# Side-chain swaps in a minibinder against a polymerase nucleotidyl transferase domain-containing protein

The target is a polymerase nucleotidyl transferase domain-containing protein.

Target sequence: MAKTKEESKIGEIVVELFKQRGLSISKVVVFGSYAAGLQKNDSDIDLIIVSSDFREKSIFEKVELTTGIGWELVKRTKKPFDLMYYSDIEWEEGNSLIINAAKESGKVIYG

Starting binder: SAERRRRLQRIIDAVRDVRDNLDLFSAYATGRSPVTMSPGGLAEALRIFLKHGRQAVHDFRKLMAE

Backbone model:
């Protein structure tokens, strides 16, 4: 699927913020109502970030690694985000309900 | 069917994972963990757990409507 200008900007900002922390990115995926073109009433943009640096990490460890990224993304885009963090292994295995939903109806905006 | 049983099992497993993460959340919030996490970080982690739970509810409703 073709990326919009906004989607390209989101991907670029996420990549930049991860690079600043020495974190890799495998994929950035939008899903939910935003990906379907149905976003209304300033609903959060559902965003999955996939990184090999999240391998064997708990949700708490992933949040610690990514502190402030959500805030900076909101600041630069003026849009609210609902960020989800997965390893490349988790993404490929497809055992998560959220990953499965994103693979069915999501849109890869980087990677 | 076997497919429906597998889908239901994945939902059950997802709920179990939410429970296990809430146990860890409790340890962090009550100071039983040696690692200190900011209030903002704990709130972010809680948001993520709740998203997983909402997805499980959504998928359960979808399965039961079929």
């Amino acid at each position: 699927m073709a990326k919009t200008k906004e989607e390209s900007k989101i991907g670029e900002i996420v990549v930049e913020l991860f690079k600043q922390r020495g974190l890799s990115i495998s994929k950035v995926v939008v899903f939910g109502s935003y990906a379907a073109g149905l976003q209304k009433n300033d609903s959060d943009i559902d965003l999955i970030i996939v990184s090999s640096d999240f391998r064997e990490k708990s949700i708490f460890e992933k949040v610690e690694l990514t502190t402030g990224i959500g805030w900076e993304l909101v600041k630069r885009t003026k849009k609210p985000f609902d960020l989800m963090y997965y390893s490349d292994i988790e993404w490929e295995e497809g055992n998560s309900l959220i990953i499965n939903a994103a693979k069915e109806s999501g849109k890869v905006i980087y990677g | 069917s076997a497919e429906r049983r597998r889908r239901l099992q994945r939902i059950i497993d997802a709920v179990r994972d939410v429970r296990d993460n809430l146990d860890l959340f409790s340890a962090y919030a009550t100071g039983r963990s040696p690692v200190t996490m900011s209030p903002g970080g704990l709130a972010e982690a809680l948001r993520i757990f709740l998203k997983h739970g909402r997805q499980a509810v959504h998928d359960f409703r979808k399965l039961m409507a079929e």

All structures and effects on binding here are computed predictions, not measurements.

## L24D and R47Y

Q: In the binder's first helix, L24 rests on target F60. In its second, R47 forms a salt bridge with target D82 and hydrogen-bonds to the L83 backbone. Tighter or looser binding after L24D and R47Y?

A: Much looser, by prediction, with no reliable bound position. Placing a charge against an aromatic ring and removing a salt bridge could each be costly.

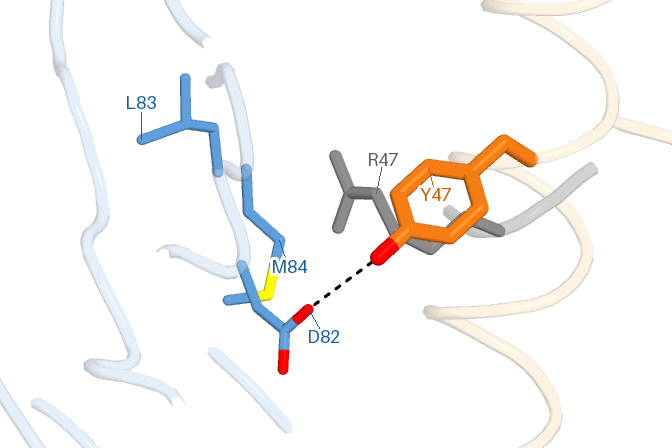
R47Y beside target D82, L83 and M84, with the old side chain gray, the new one orange and target residues blue. Each close-up shows one of several predicted models, with close polar atoms joined by dashes; only those that persist from model to model count as bonds in the text.

## A14F, G41M and F49V

Q: Binder A14 lies against target L97, G41 grazes target V63, and F49 meets target I59 and F60. What's the likely effect of A14F, G41M and F49V?

A: Likely a large loss in predicted binding. The mutant cannot be placed with confidence. Phenylalanine may crowd the spot where alanine fits, but no swap is tested alone.

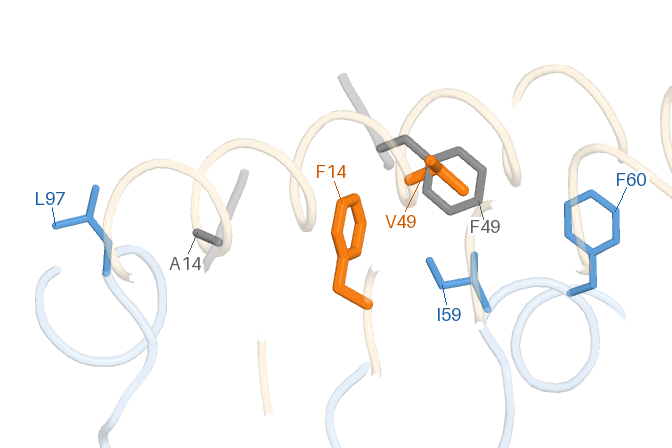
F49V and A14F with target I59, F60 and L97.

## R47F, H52L and D59W

Q: Along the binder's second helix, R47 pairs with target D82, H52 hydrogen-bonds to target Y86, and D59 brushes target L97. After R47F, H52L and D59W, does the binder bind more or less avidly?

A: Far less avidly, the prediction suggests, and its placement is uncertain. Hydrophobic side chains cannot replace those polar interactions, and the missing arginine charge is one plausible cause.

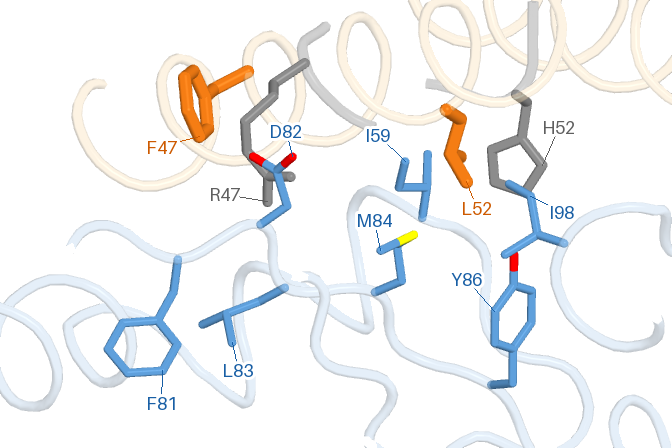
H52L and R47F near target D82, Y86 and I98.

## M37F and Q55I

Q: M37, in the binder's loop, lies across target F60, V63 and E64, while binder Q55 rests on target L97 and I98. Would M37F and Q55I make the binder better?

A: Probably not; it is predicted to be far worse, with no trustworthy contacts to inspect. Isoleucine, branched close to the backbone, may fit poorly where flexible glutamine sits, though the swaps' effects cannot be separated.

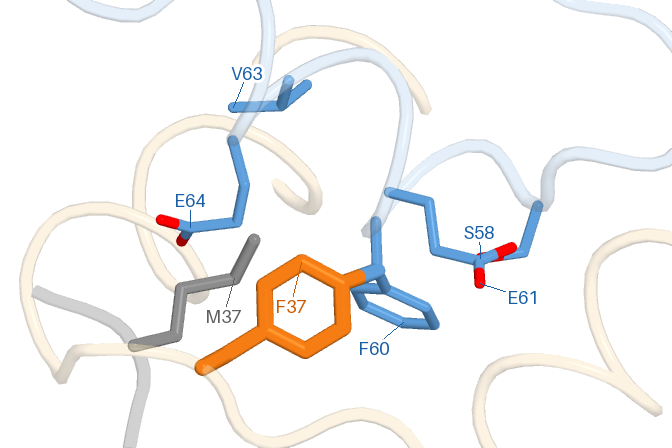
M37F beside target F60, E61, V63 and E64.

## N21I, Y28M and K51R

Q: Binder N21 skims target I59 and F60, and Y28 leans on that same F60. Binder K51 forms salt bridges with target D46 and D82. Tighter or looser after N21I, Y28M and K51R?

A: Far looser, as modelled, and no clear binding arrangement emerges. Arginine keeps the charge, so its broader tip or the loss of the tyrosine ring may be responsible.

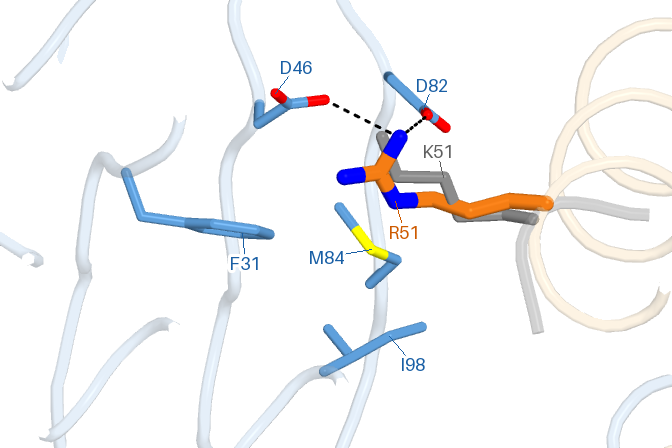
K51R among target D46, D82, M84 and I98.

## I48S and A56G

Q: Binder I48 nestles against target I59, M84 and Y85, while A56 only just reaches target L97. What's the likely effect of I48S and A56G?

A: Likely a steep drop in computed binding, leaving the complex poorly defined. Small, polar serine probably leaves a hydrophobic patch unfilled, and glycine may weaken the second helix.

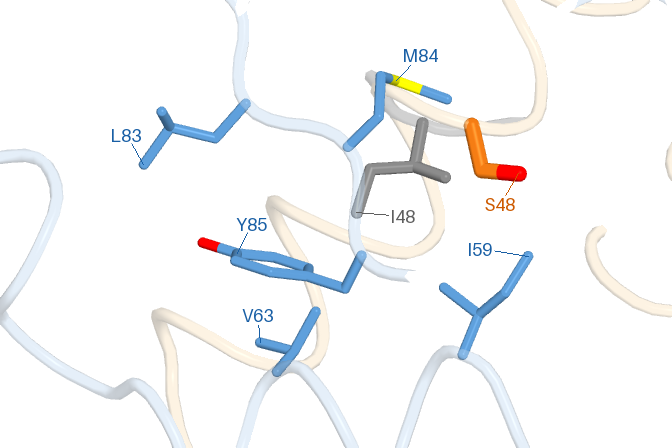
I48S, overlaid on the earlier design's pose, with target I59, M84 and Y85.

## R10F, R47P and A56V

Q: Binder R10 and A56 both graze target L97, and R47 engages target D82 and L83. After R10F, R47P and A56V, does the binder hold on more or less avidly?

A: Less avidly, it seems from the prediction. F10 now covers target N95, S96 and L97, and V56 also meets L97. However, P47 makes no lasting contact, binder K51 loses target D82, and binder E44 shifts from target V63 to T67 and G68. The added packing apparently cannot offset lost salt bridges and a proline within a helix.

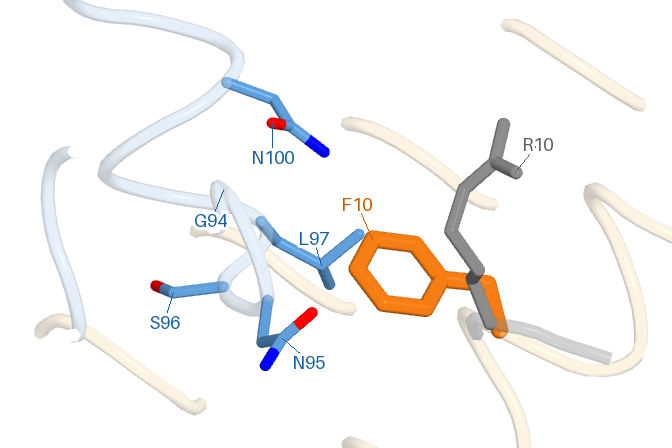
R10F near target N95, S96, L97 and N100.

## F25A and D59A

Q: F25, in the binder's first helix, presses on target F60, and binder D59 lightly touches target L97. Would F25A and D59A improve the binder?

A: Probably not; predicted binding is worse. A25 still reaches target F60 and A59 settles against target L97, while binder K51 loses its packing against target D82. Alanine presumably buries less of F60 than a ring does, so a contact can survive yet contribute less.

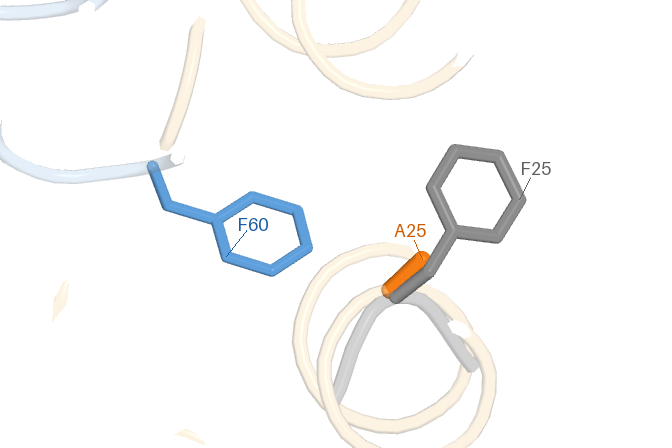
F25A beside target F60.

## A14G and Q55S

Q: Binder A14 and Q55 meet target L97 from different helices, and Q55 also touches target I98. Tighter or looser after A14G and Q55S?

A: Much looser is the prediction, without a dependable bound structure. Both swaps shorten side chains, which may leave this hydrophobic stretch of target helix uncovered.

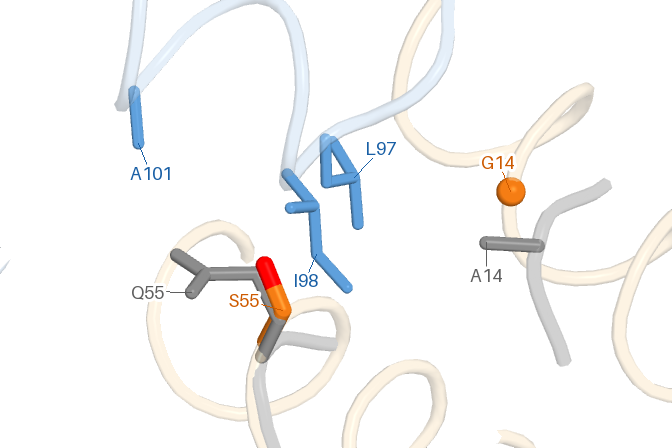
Q55S and A14G with target L97, I98 and A101.

## E44L, A45E and K51I

Q: In the binder's second helix, E44 touches target V63, A45 sits against target F60, and K51 bridges target D46 and D82. What's the likely effect of E44L, A45E and K51I?

A: Likely a large loss in modelled binding, with the new contacts unresolved. The chemistry looks mismatched: a charge faces an aromatic ring, while a hydrocarbon faces acidic residues.

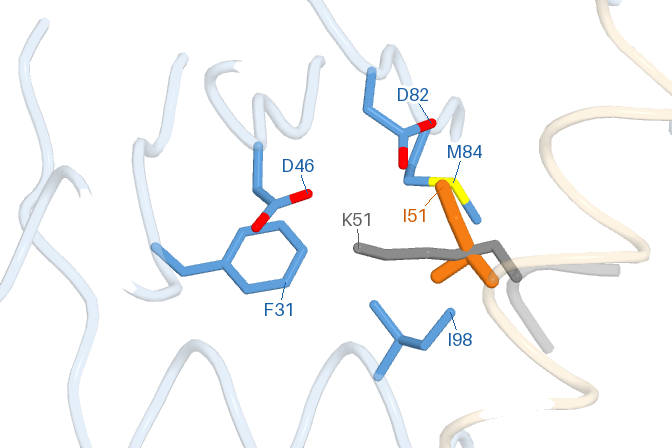
K51I, superimposed on the earlier design's pose, near target D46, D82 and M84.

## Y28L, G41V and Q55R

Q: Binder Y28 contacts target F60, G41 skims target V63, and Q55 lies on target L97 and I98. After Y28L, G41V and Q55R, is binding more or less avid?

A: Far less avid, by computation, and the binder finds no convincing position. Losing a ring beside F60 or bringing charge to L97 could explain it. The starting binder remains the best design so far.

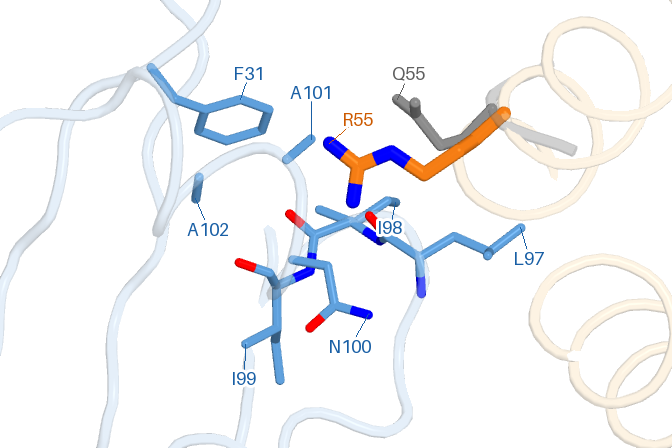
Q55R, laid over the earlier design's pose, with target L97, I98 and A101.

## E44R, F49V and R54Y

Q: On the binder's second helix, E44 meets target V63, F49 rests on target I59 and F60, and R54 brushes target D82. Would E44R, F49V and R54Y make the binder better?

A: Probably, yes, and by a wide predicted margin. This becomes the best design so far, and all three swaps carry forward.

R44 only grazes target V63 and T67, V49 keeps target F60, and Y54 has no consistent partner. Binder R47 gains a salt bridge to target D44, while giving up its packing on D82 and its hydrogen bond to L83. Replacing glutamate with arginine may suit this acidic surface, but the contacts do not explain so large a gain or single out a swap. F49V also appears in the much poorer mutant with A14F and G41M, so a group's result is no verdict on each member.

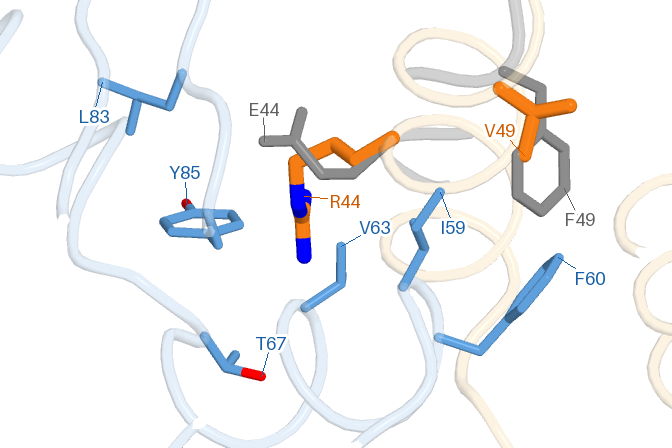
F49V and E44R beside target I59, F60, V63 and T67.

## M37H, Q55I and D59M

Q: Binder M37 spans target F60, V63 and E64, Q55 covers target L97 and I98, and D59 just reaches that L97. Tighter or looser after M37H, Q55I and D59M?

A: Predicted to be far looser than the best design so far, with no settled placement. Q55I is again a suspect, though polar histidine may also cover F60 poorly.

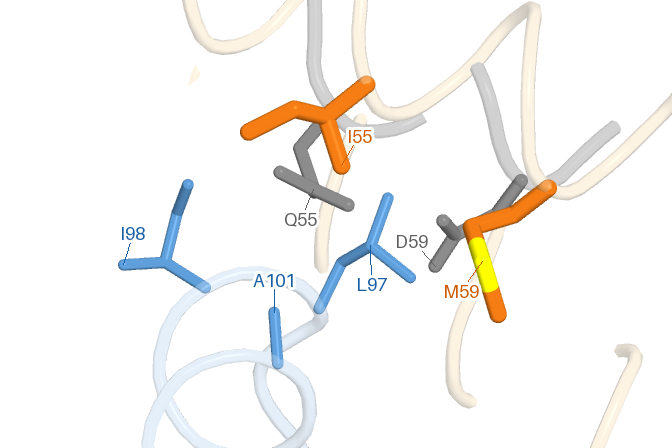
Q55I and D59M near target L97, I98 and A101.

## L24A, I48V and H52F

Q: Binder L24 touches target F60, I48 fits against target I59, M84 and Y85, and H52 hydrogen-bonds to target Y86. What's the likely effect of L24A, I48V and H52F?

A: Likely a heavy loss in predicted binding; the geometry is too uncertain to read. Trimming leucine and isoleucine may open gaps, and phenylalanine may be too bulky for histidine's place.

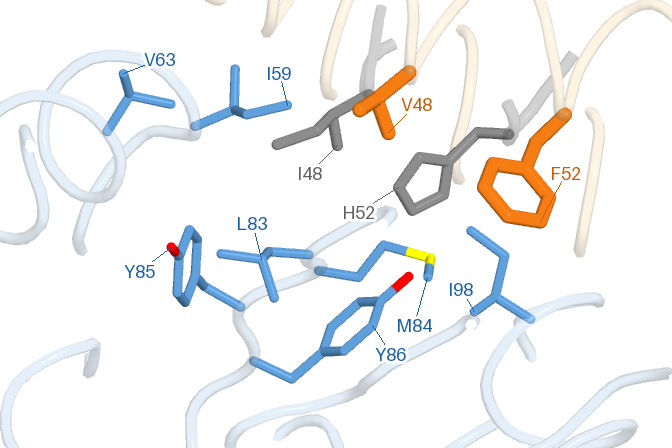
H52F and I48V among target I59, M84, Y85 and Y86.

## T30Q, M37Y and Q55R

Q: Binder T30 has no regular target partner, M37 lies on target F60, V63 and E64, and Q55 meets target L97 and I98. After T30Q, M37Y and Q55R, does the binder bind more or less avidly?

A: Much less avidly, according to the prediction, which yields no reliable complex. Arginine beside hydrophobic L97 and I98 is again a plausible cause, though not an isolated one.

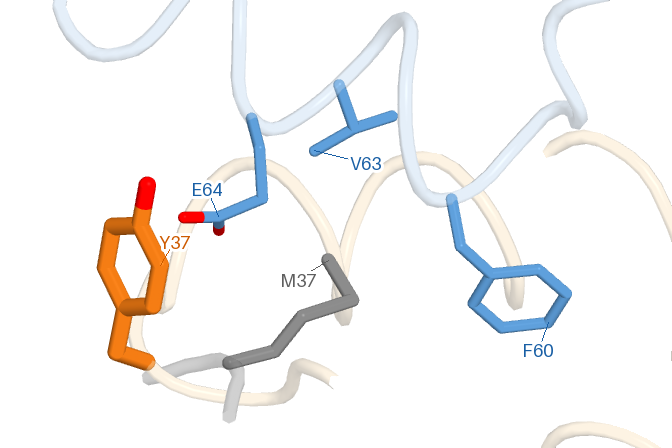
M37Y, overlaid on the earlier design's pose, with target F60, V63 and E64.

## M37F and G41V

Q: Binder M37 rests on the target helix bearing F60, V63 and E64, while binder G41 hardly reaches V63 and E64. Would M37F and G41V improve the binder?

A: Probably, yes; predicted binding improves, and both swaps join the best design so far.

F37 lies against target F60, E61 and E64, and V41 sits firmly on target V63 and E64, although binder V49 loses F60. The ring and the valine plausibly bury more of this helix. Each swap also occurs in an earlier, far poorer mutant that alters Q55, which casts suspicion on changing that glutamine, though other residues differ too.

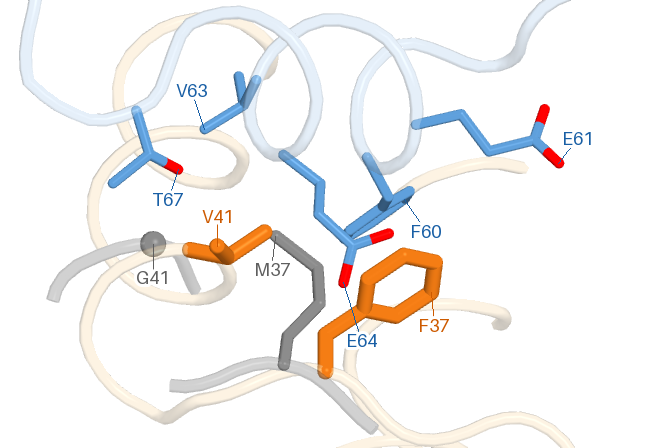
M37F and G41V against target F60, E61, V63 and E64.

## F37Y, A45S and H52N

Q: Binder F37 covers target F60, E61 and E64, A45 also meets F60, and H52 engages target Y86 and I98. Tighter or looser after F37Y, A45S and H52N?

A: Neither, really, as modelled, so these swaps are not kept. Y37 retains target F60 and E64, and S45 retains F60. N52 only skims target I59, Y86 and I98, and binder R44 loses its packing on target V63. Similar shapes probably preserve the fit at 37 and 45, and the hydrogen bond to Y86 appears dispensable here.

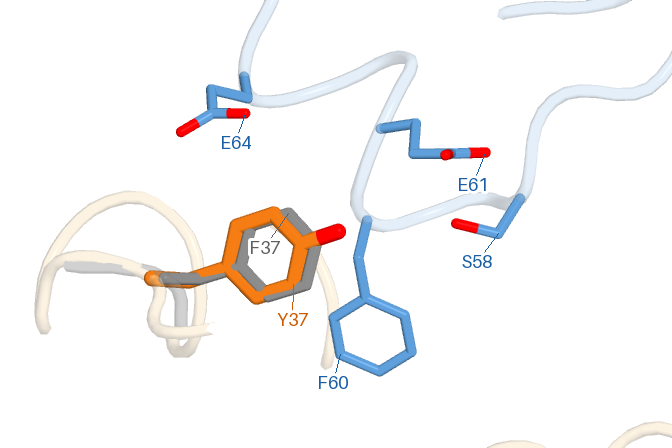
F37Y beside target F60, E61 and E64.

## V41R, A45I and A56I

Q: Binder V41 sits on target V63 and E64, A45 abuts target F60, and A56 brushes target L97. What's the likely effect of V41R, A45I and A56I?

A: Likely a large loss in computed binding, with no credible bound arrangement. Every swap adds bulk, so crowding may outweigh any attraction between arginine and target E64.

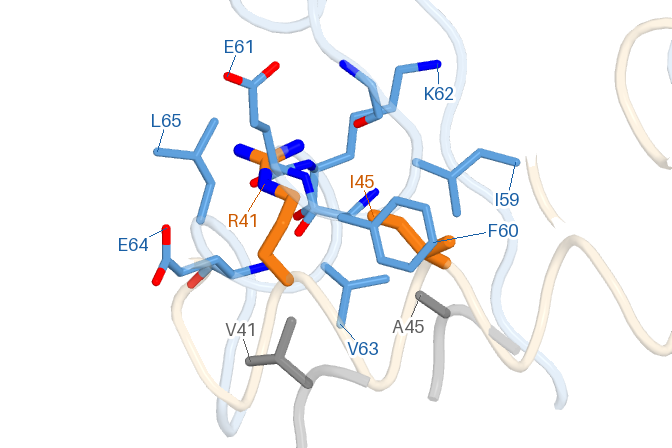
V41R and A45I, superimposed on the earlier design's pose, with target F60, V63 and E64.

## What the target wants from a binder

The best design overall carries M37F, G41V, E44R, F49V and R54Y. Its interface is confidently modelled, and it is predicted to bind far better than the start.

Final binder: SAERRRRLQRIIDAVRDVRDNLDLFSAYATGRSPVTFSPGVLARALRIVLKHGYQAVHDFRKLMAE

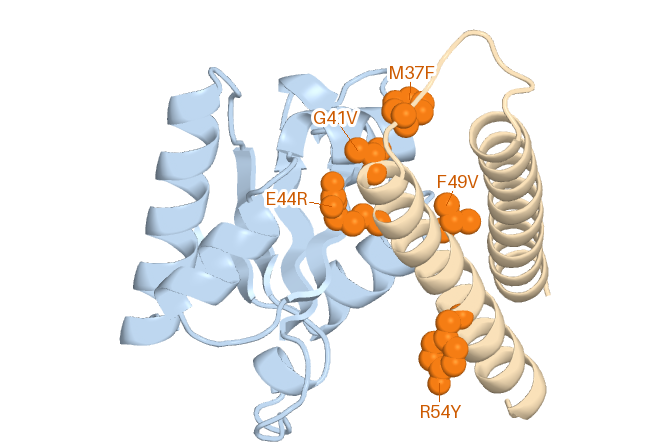
The whole final complex, with the target pale blue, the binder pale orange and side chains that differ from the start as orange spheres.

The predictions favor a largely hydrophobic enclosure for target F60, built from binder L24, F25, Y28, L42, an aromatic residue at 37 and a small one at 45. Nearby, binder V41 covers target V63 and E64, and a full-sized isoleucine at 48 fits against target I59 and Y85.

Opposite the target's acidic patch, they favor positive charge: binder R47 pairs with target D44 and D82, and binder K51 with target D46 and D82. Around target L97 and I98, they favor keeping binder I11, a small A14 and Q55, with histidine or possibly asparagine at 52.

They disfavor replacing binder R47, I48, K51 or Q55, shrinking the first-helix residues around target F60, aiming acidic side chains at that ring, and adding much bulk at binder 14 or 45. Because every mutant combines swaps, these preferences for individual positions remain inferences.